# Designing a minibinder for a Clostridium GH3 C-terminal domain

This site on a GH3 C-terminal domain-containing protein from Clostridium poses a problem of mixed chemistry. Its largely helical surface sets phenylalanine, methionine and valine among lysines, glutamates and asparagines, so a binder has to cover hydrophobic groups while accommodating their polar neighbours. All structures and changes in binding described here came from computation, not experiment.

Target sequence: MVSEKTTEEHLTDAIRNTKNRLKLDLIDYTTVADNSITPGRYQFYFEVKGKVTKELVRSIEITLDEELRNCNLAYKRFRSKSGLAMPKVIMLEEGTFNKVKEFLFMKGISKNQIKIPRVVTTNKNVLGVIENNKLDY

Starting binder: PPPLTRRQRERRGALARFVDFLASRPFMDRQLGGNPRKRRKAEEVLARLRRRADGAASRAEMNAVADAIVVALNWIESDSVDESLLRPAQ

A model of the two together, with the target as the first chain:
Amino acid sequence: MVSEKTTEEHLTDAIRNTKNRLKLDLIDYTTVADNSITPGRYQFYFEVKGKVTKELVRSIEITLDEELRNCNLAYKRFRSKSGLAMPKVIMLEEGTFNKVKEFLFMKGISKNQIKIPRVVTTNKNVLGVIENNKLDY
Amino acid sequence: PPPLTRRQRERRGALARFVDFLASRPFMDRQLGGNPRKRRKAEEVLARLRRRADGAASRAEMNAVADAIVVALNWIESDSVDESLLRPAQ
Repeated sequence: MVSEKTTEEHLTDAIRNTKNRLKLDLIDYTTVADNSITPGRYQFYFEVKGKVTKELVRSIEITLDEELRNCNLAYKRFRSKSGLAMPKVIMLEEGTFNKVKEFLFMKGISKNQIKIPRVVTTNKNVLGVIENNKLDY
Repeated sequence: PPPLTRRQRERRGALARFVDFLASRPFMDRQLGGNPRKRRKAEEVLARLRRRADGAASRAEMNAVADAIVVALNWIESDSVDESLLRPAQ
């Protein structure tokens, strides 16, 4: 996998471009690396305003893969050589990331120190809150 | 005991709201819609946690309620029906 720091910069650029191309009203996002399958993939959790359909989600996956390839040569290479699978996009109910922030605040983390990580690696309970707010589409 | 600060009162509110989220119909239907007995027990525990959150008068009490909420959440999300795993949340 690419380094966490490099991934964050390229994720920011690719997601901004994807948002602009598809005119998404993106509230927030986070990313999980899924190494439970071979090849691995990135799973993106998006919270957007507006209606979510299977067609929109597929469009986001395709567009985001294109933008990641444009932003990151190593990503492009891994995708082309079957070292990384197509990204998965999972859409969340509106308010989900506020619930994540509420979880962190109730745990005692100061409000001005709460931020949504761009890549979630180890916090089972944060992932649990997210997973319980997936949309059906 | 000293009165809570504004931040502590806000945190107490967050504890209560998170318990309300766990007790909500959408969450319960998703997690426990197929297990009425486990759902009934989860709702009982969450009702107690809600009262504990409302009555929390110190940082230590709020920490204990937060820990108990996490225990309840983990149990609800698990495949287990073993109610002894809820003891730290009760």

Positions up to 90 refer to the binder, and higher numbers to the target. Each trial made one mutation in the parent, the best design at that point, and was compared with it.

## Helices 1 and 4 along the target's 102–107 stretch

The first trial, V70N, replaced a helix 4 valine that rested against target F103 and K107. It was predicted to be severely damaging, and no reliable complex emerged. A polar amide probably made a poor partner for the phenyl ring and the lysine's hydrocarbon stem.

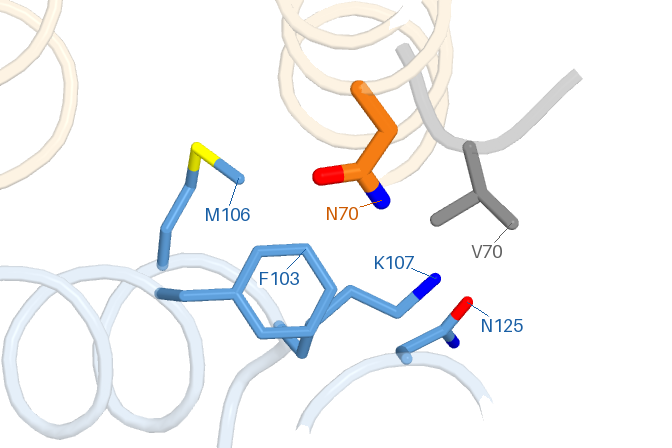
V70N near target F103, M106, K107 and N125, with the old side chain gray, the new one orange and target residues blue. Dashes in these pictures mark polar contacts in a single prediction; the description keeps to bonds found in a majority of the models.

R17E reversed the charge of a helix 1 arginine that formed a salt bridge with target E102. The variant underperformed badly in silico and could not be placed with confidence. Attraction had presumably become repulsion between two carboxylates.

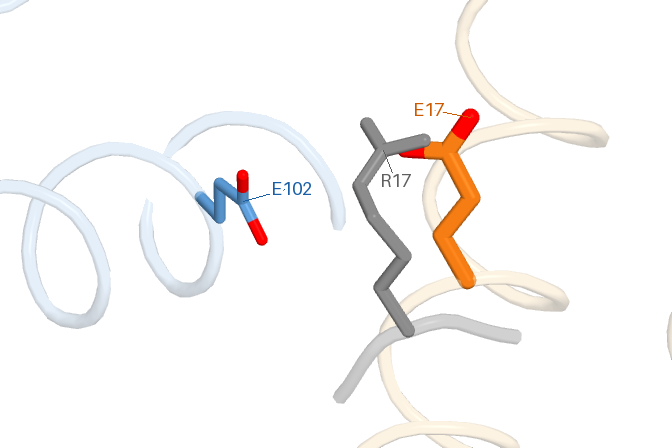
R17E beside target E102.

V70M put a longer, flexible side chain in place of the valine touching F103 and K107. This was predicted to be damaging. Methionine kept F103 but exchanged K107 for N125, and binder R11 lost contact with G108. Hydrophobicity alone seemed insufficient here, with shape also mattering.

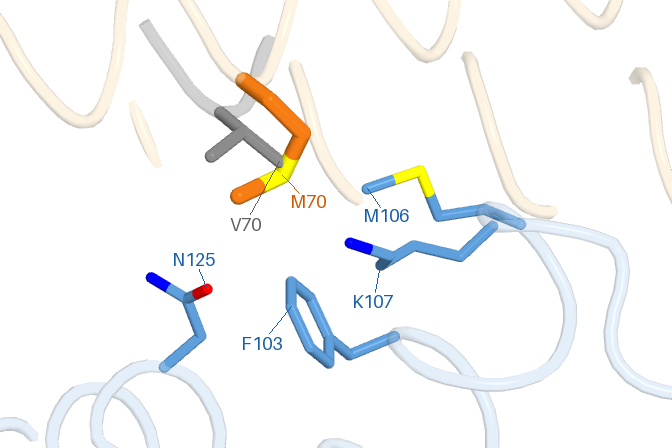
V70M with target F103, M106, K107 and N125.

A66I enlarged a helix 4 alanine that only grazed target M106 and K107. The predicted damage was severe, with no dependable binding arrangement. The alanine may have sat in a gap too narrow for a bulkier residue.

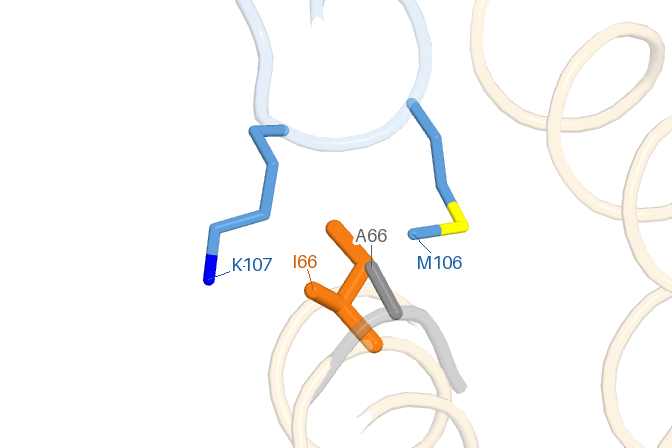
A66I next to target M106 and K107.

## Helix 1 around target F105 and M106

R7E exchanged an arginine that brushed target F105 and S110 for glutamate. It outperformed the parent in silico and was carried forward. E7 lay against F105 and hydrogen-bonded to the backbone of K111. Unlike arginine, glutamate can accept a bond from a backbone NH, and its charge probably suited this lysine-bearing loop better.

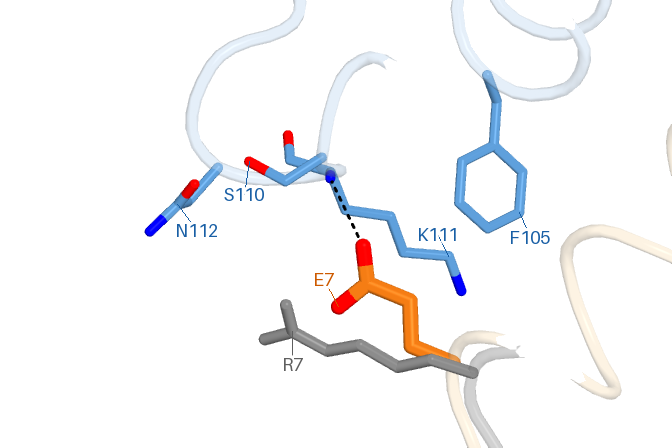
R7E with target F105, S110, K111 and N112.

A14M lengthened an alanine nestled against target F105 and M106. The variant underperformed in silico. Methionine added a contact with E102, and R11 gained a hydrogen bond to the K107 backbone, but the R17–E102 salt bridge disappeared, as did the F18–V129 and F27–N132 contacts. The extra bulk likely shifted the binder on the surface.

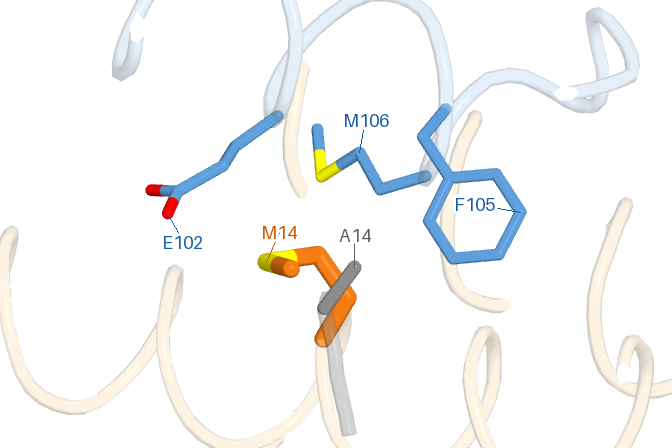
A14M against target E102, F105 and M106.

R11M removed an arginine that lay across target F105, M106 and G108 and hydrogen-bonded to the M106 backbone. It was predicted to be highly damaging, leaving no credible docked structure. Methionine offers a long chain, but lacks the guanidinium group that probably secured a carbonyl near the end of the target helix.

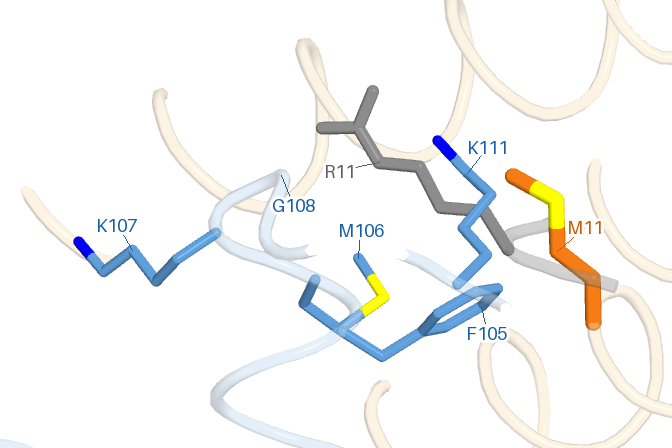
R11M with target F105, M106, K107, G108 and K111.

## Around target M106 and K107

I69Y introduced an aromatic ring where a helix 4 isoleucine touched target M106. The mutation was predicted to be tolerated, without gain, so the parent stayed. Tyrosine kept the M106 contact. Binder F18 traded V129 for E102, while F27 and Q31 lost interactions with N132. The contacts do not explain why these losses cost so little.

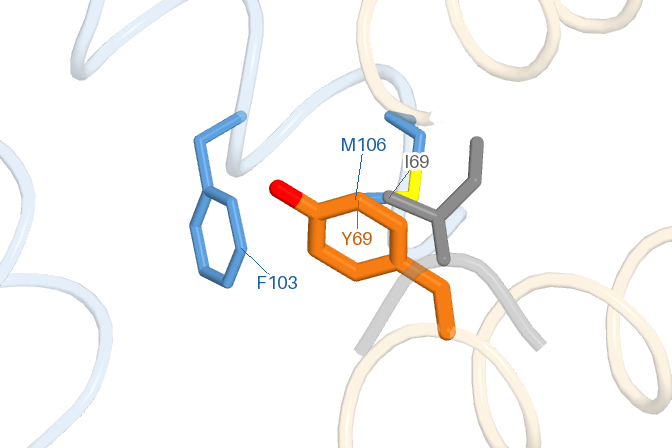
I69Y near target F103 and M106.

D67E added a methylene to the aspartate that paired with target K107. In silico, it performed about as well as the parent and was not retained. E67 made no persistent target contact, and V70 also lost K107, suggesting that this salt bridge contributed little.

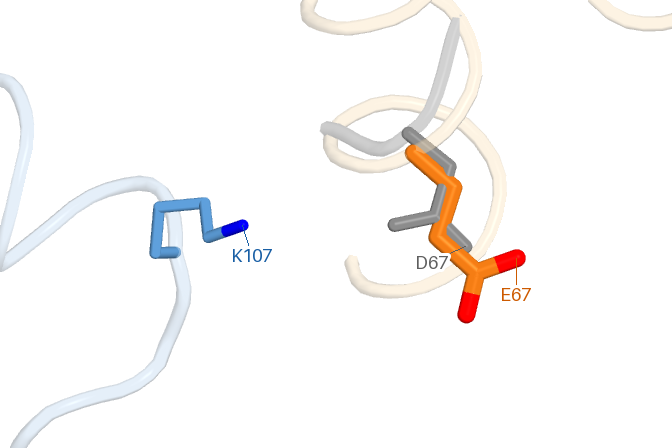
D67E beside target K107.

A66S added a hydroxyl to the alanine at the fringe of M106 and K107. This was predicted to be tolerated, though no improvement, and alanine remained. Serine settled against K107, apparently small enough to fit where isoleucine had not.

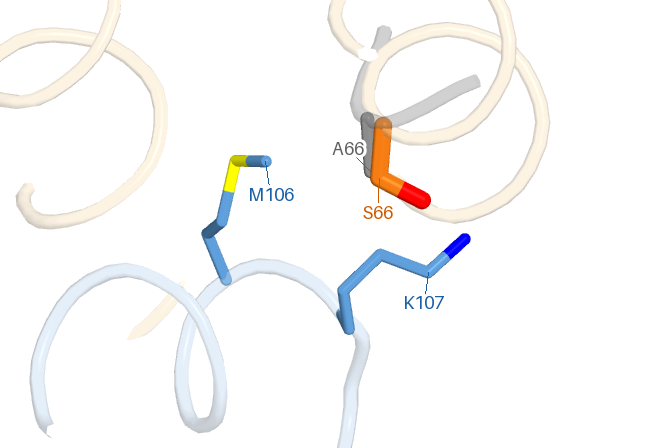
A66S next to target M106 and K107.

R11E placed an acid where arginine had covered F105, M106 and G108 and bonded to the M106 backbone. The variant underperformed by a wide margin in silico, with no trustworthy placement. A carboxylate cannot donate that hydrogen bond and would likely be repelled by the carbonyl oxygens there.

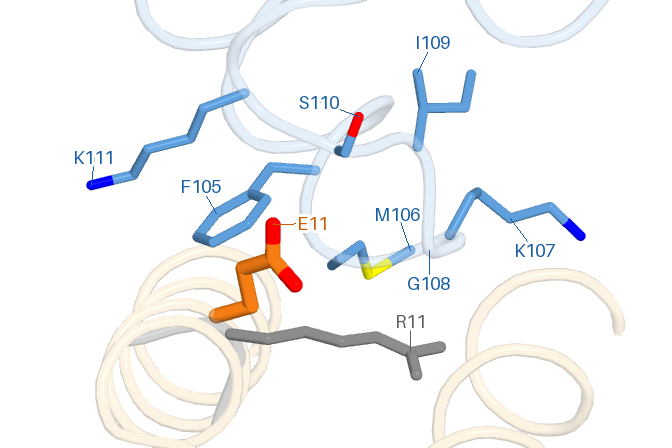
R11E, laid onto the parent's pose, with target residues F105 through K111.

## The face bearing target V129 and N132

F18Y added a hydroxyl to the helix 1 phenylalanine that contacted target F103, M106 and V129. It was predicted to be damaging. Tyrosine held F103 and M106 but lost V129, and F27 parted from N132. New R11–K107 backbone and A66–M106 interactions did not compensate. The hydroxyl probably fitted poorly in this hydrophobic cluster.

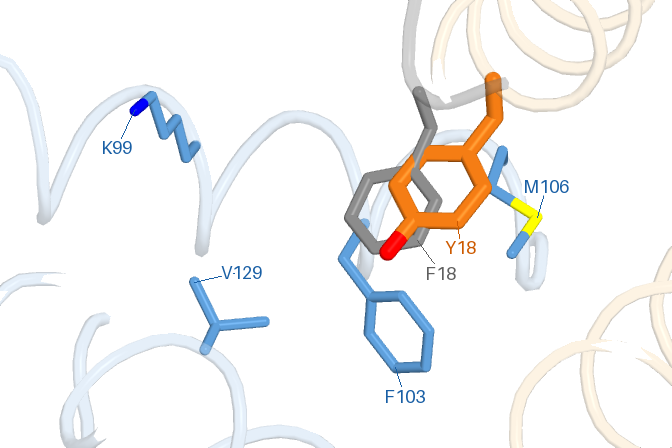
F18Y among target K99, F103, M106 and V129.

E77T shortened a helix 4 glutamate that hydrogen-bonded to target N132. The computed result was essentially unchanged, and glutamate was kept. Threonine scarcely reached N132, while binder Q31 gained contact with it. The original bond appeared dispensable, perhaps because N132 had other partners.

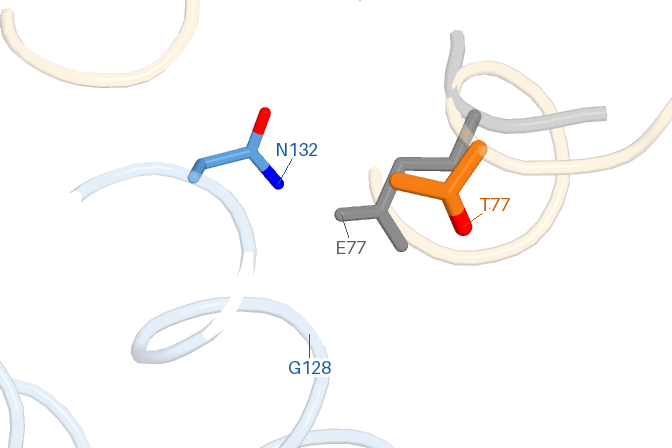
E77T near target G128 and N132.

F21W enlarged a helix 1 ring that leaned on target K99. The mutation was predicted to be advantageous and joined R7E in the parent. Tryptophan kept K99 and also reached V129 and N132. Its broader ring probably filled unused space, bridging two target helices.

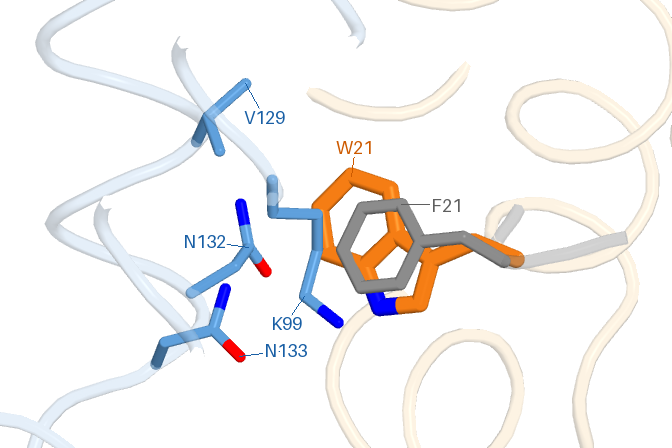
F21W with target K99, V129, N132 and N133.

## Helix 4 from target K107 to N125

A66K put a long, positive side chain in place of the alanine, which in this parent rested on target K107. It underperformed sharply in silico. Lysine touched M106 and K107, but the D67–K107 salt bridge and V70–F103 contact were lost, and E7's hydrogen bond with S110 became a simple contact. Crowding was the likely cause, as with isoleucine, perhaps compounded by repulsion from K107.

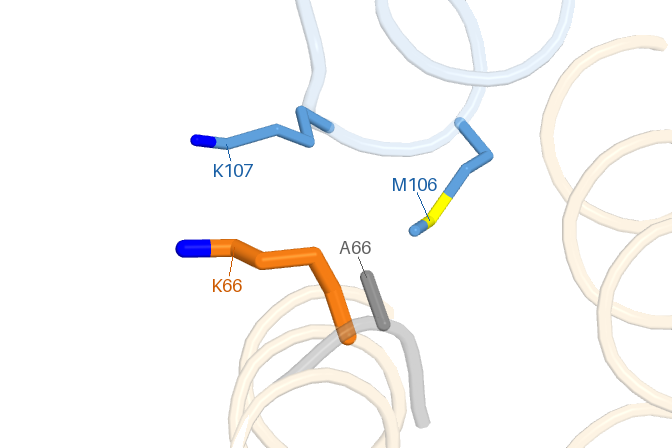
A66K next to target M106 and K107.

V70I added one carbon to the valine against F103 and K107. It was predicted to be tolerated but brought no benefit, so valine stayed. Isoleucine preserved both contacts, although A66 and D67 lost theirs with K107. Its valine-like branching may explain why it fared better than methionine or asparagine.

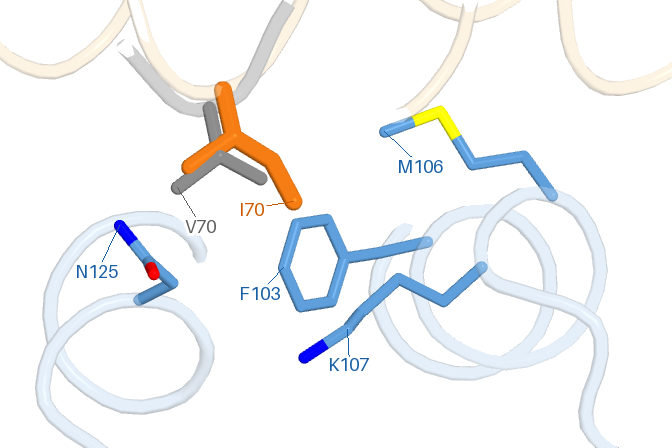
V70I with target F103, M106, K107 and N125.

N74Y replaced an asparagine that hydrogen-bonded to target N125. The variant underperformed the parent in silico. Tyrosine still bonded to N125, and the only loss was binder R30's packing against N132. The ring may have been too large, but the contacts offer no clear explanation.

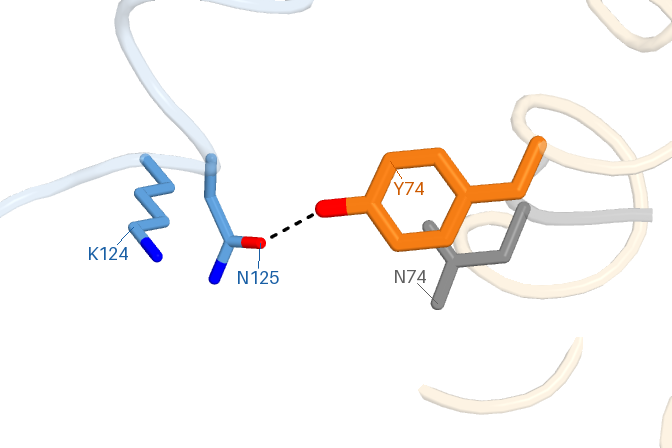
N74Y near target K124 and N125.

## Helix 1 and the target's 108–111 loop

R11N substituted a short amide for the arginine spanning F105, M106 and G108 and bonding to the M106 backbone. Predicted damage was severe. Asparagine touched only F105, and both the E7–K111 backbone bond and the A66–K107 contact vanished. Together with methionine and glutamate, this suggested that the position needed both length and a hydrogen-bond donor.

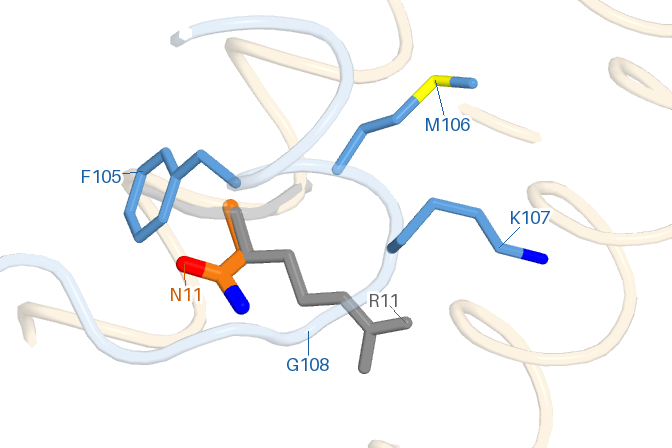
R11N with target F105, M106, K107 and G108.

E10M removed the charge from a glutamate that touched target F105 and, in this parent, formed a salt bridge with K111. It was predicted to be tolerated, with no advantage, and was not adopted. Methionine lay against both residues, so nonpolar contact may have offset the lost ion pair.

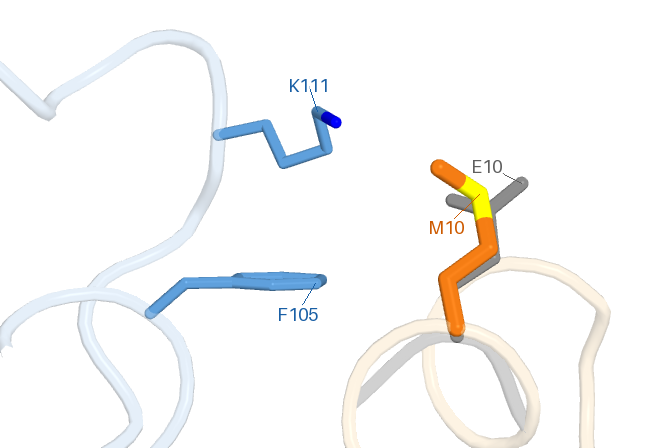
E10M beside target F105 and K111.

## What the site favors

The best design carried R7E and F21W. It far outperformed the starting binder in silico, and its interface was predicted with confidence.

Final binder: PPPLTREQRERRGALARFVDWLASRPFMDRQLGGNPRKRRKAEEVLARLRRRADGAASRAEMNAVADAIVVALNWIESDSVDESLLRPAQ

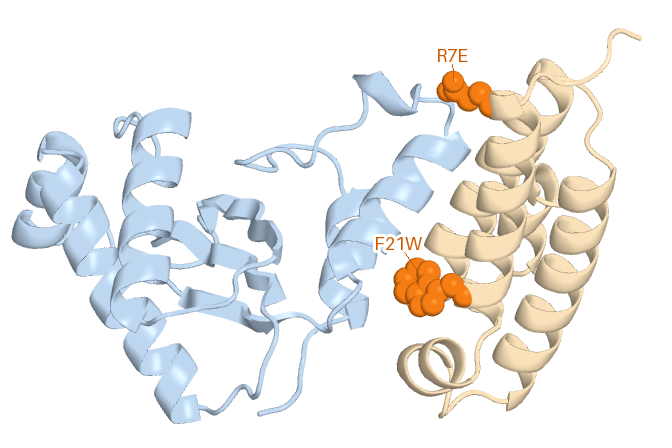
The final complex, with the target pale blue, the binder pale orange and side chains that differ from the start shown as orange spheres.

The predictions favored a hydrophobic centre over target F103, M106 and V129, with phenylalanine at binder position 18 and valine or isoleucine at 70. Tryptophan at 21 extended that cover from K99 to N132. Around it, they favored arginine at 11 for the M106 backbone, arginine at 17 opposite E102, and glutamate at 7 beside the K111 loop. Small residues suited the close approaches: alanine at 14, and alanine or serine at 66. Positions 10, 67, 69 and 77 each accepted the one alternative tried.

The computed results argued against replacing R11, putting an acid opposite E102, or adding bulk at 14, 66 or 74. They also disfavored polar groups at 18 and 70, and methionine at 70. Extra contacts at one position were no guarantee of better predicted binding when neighbouring residues lost theirs.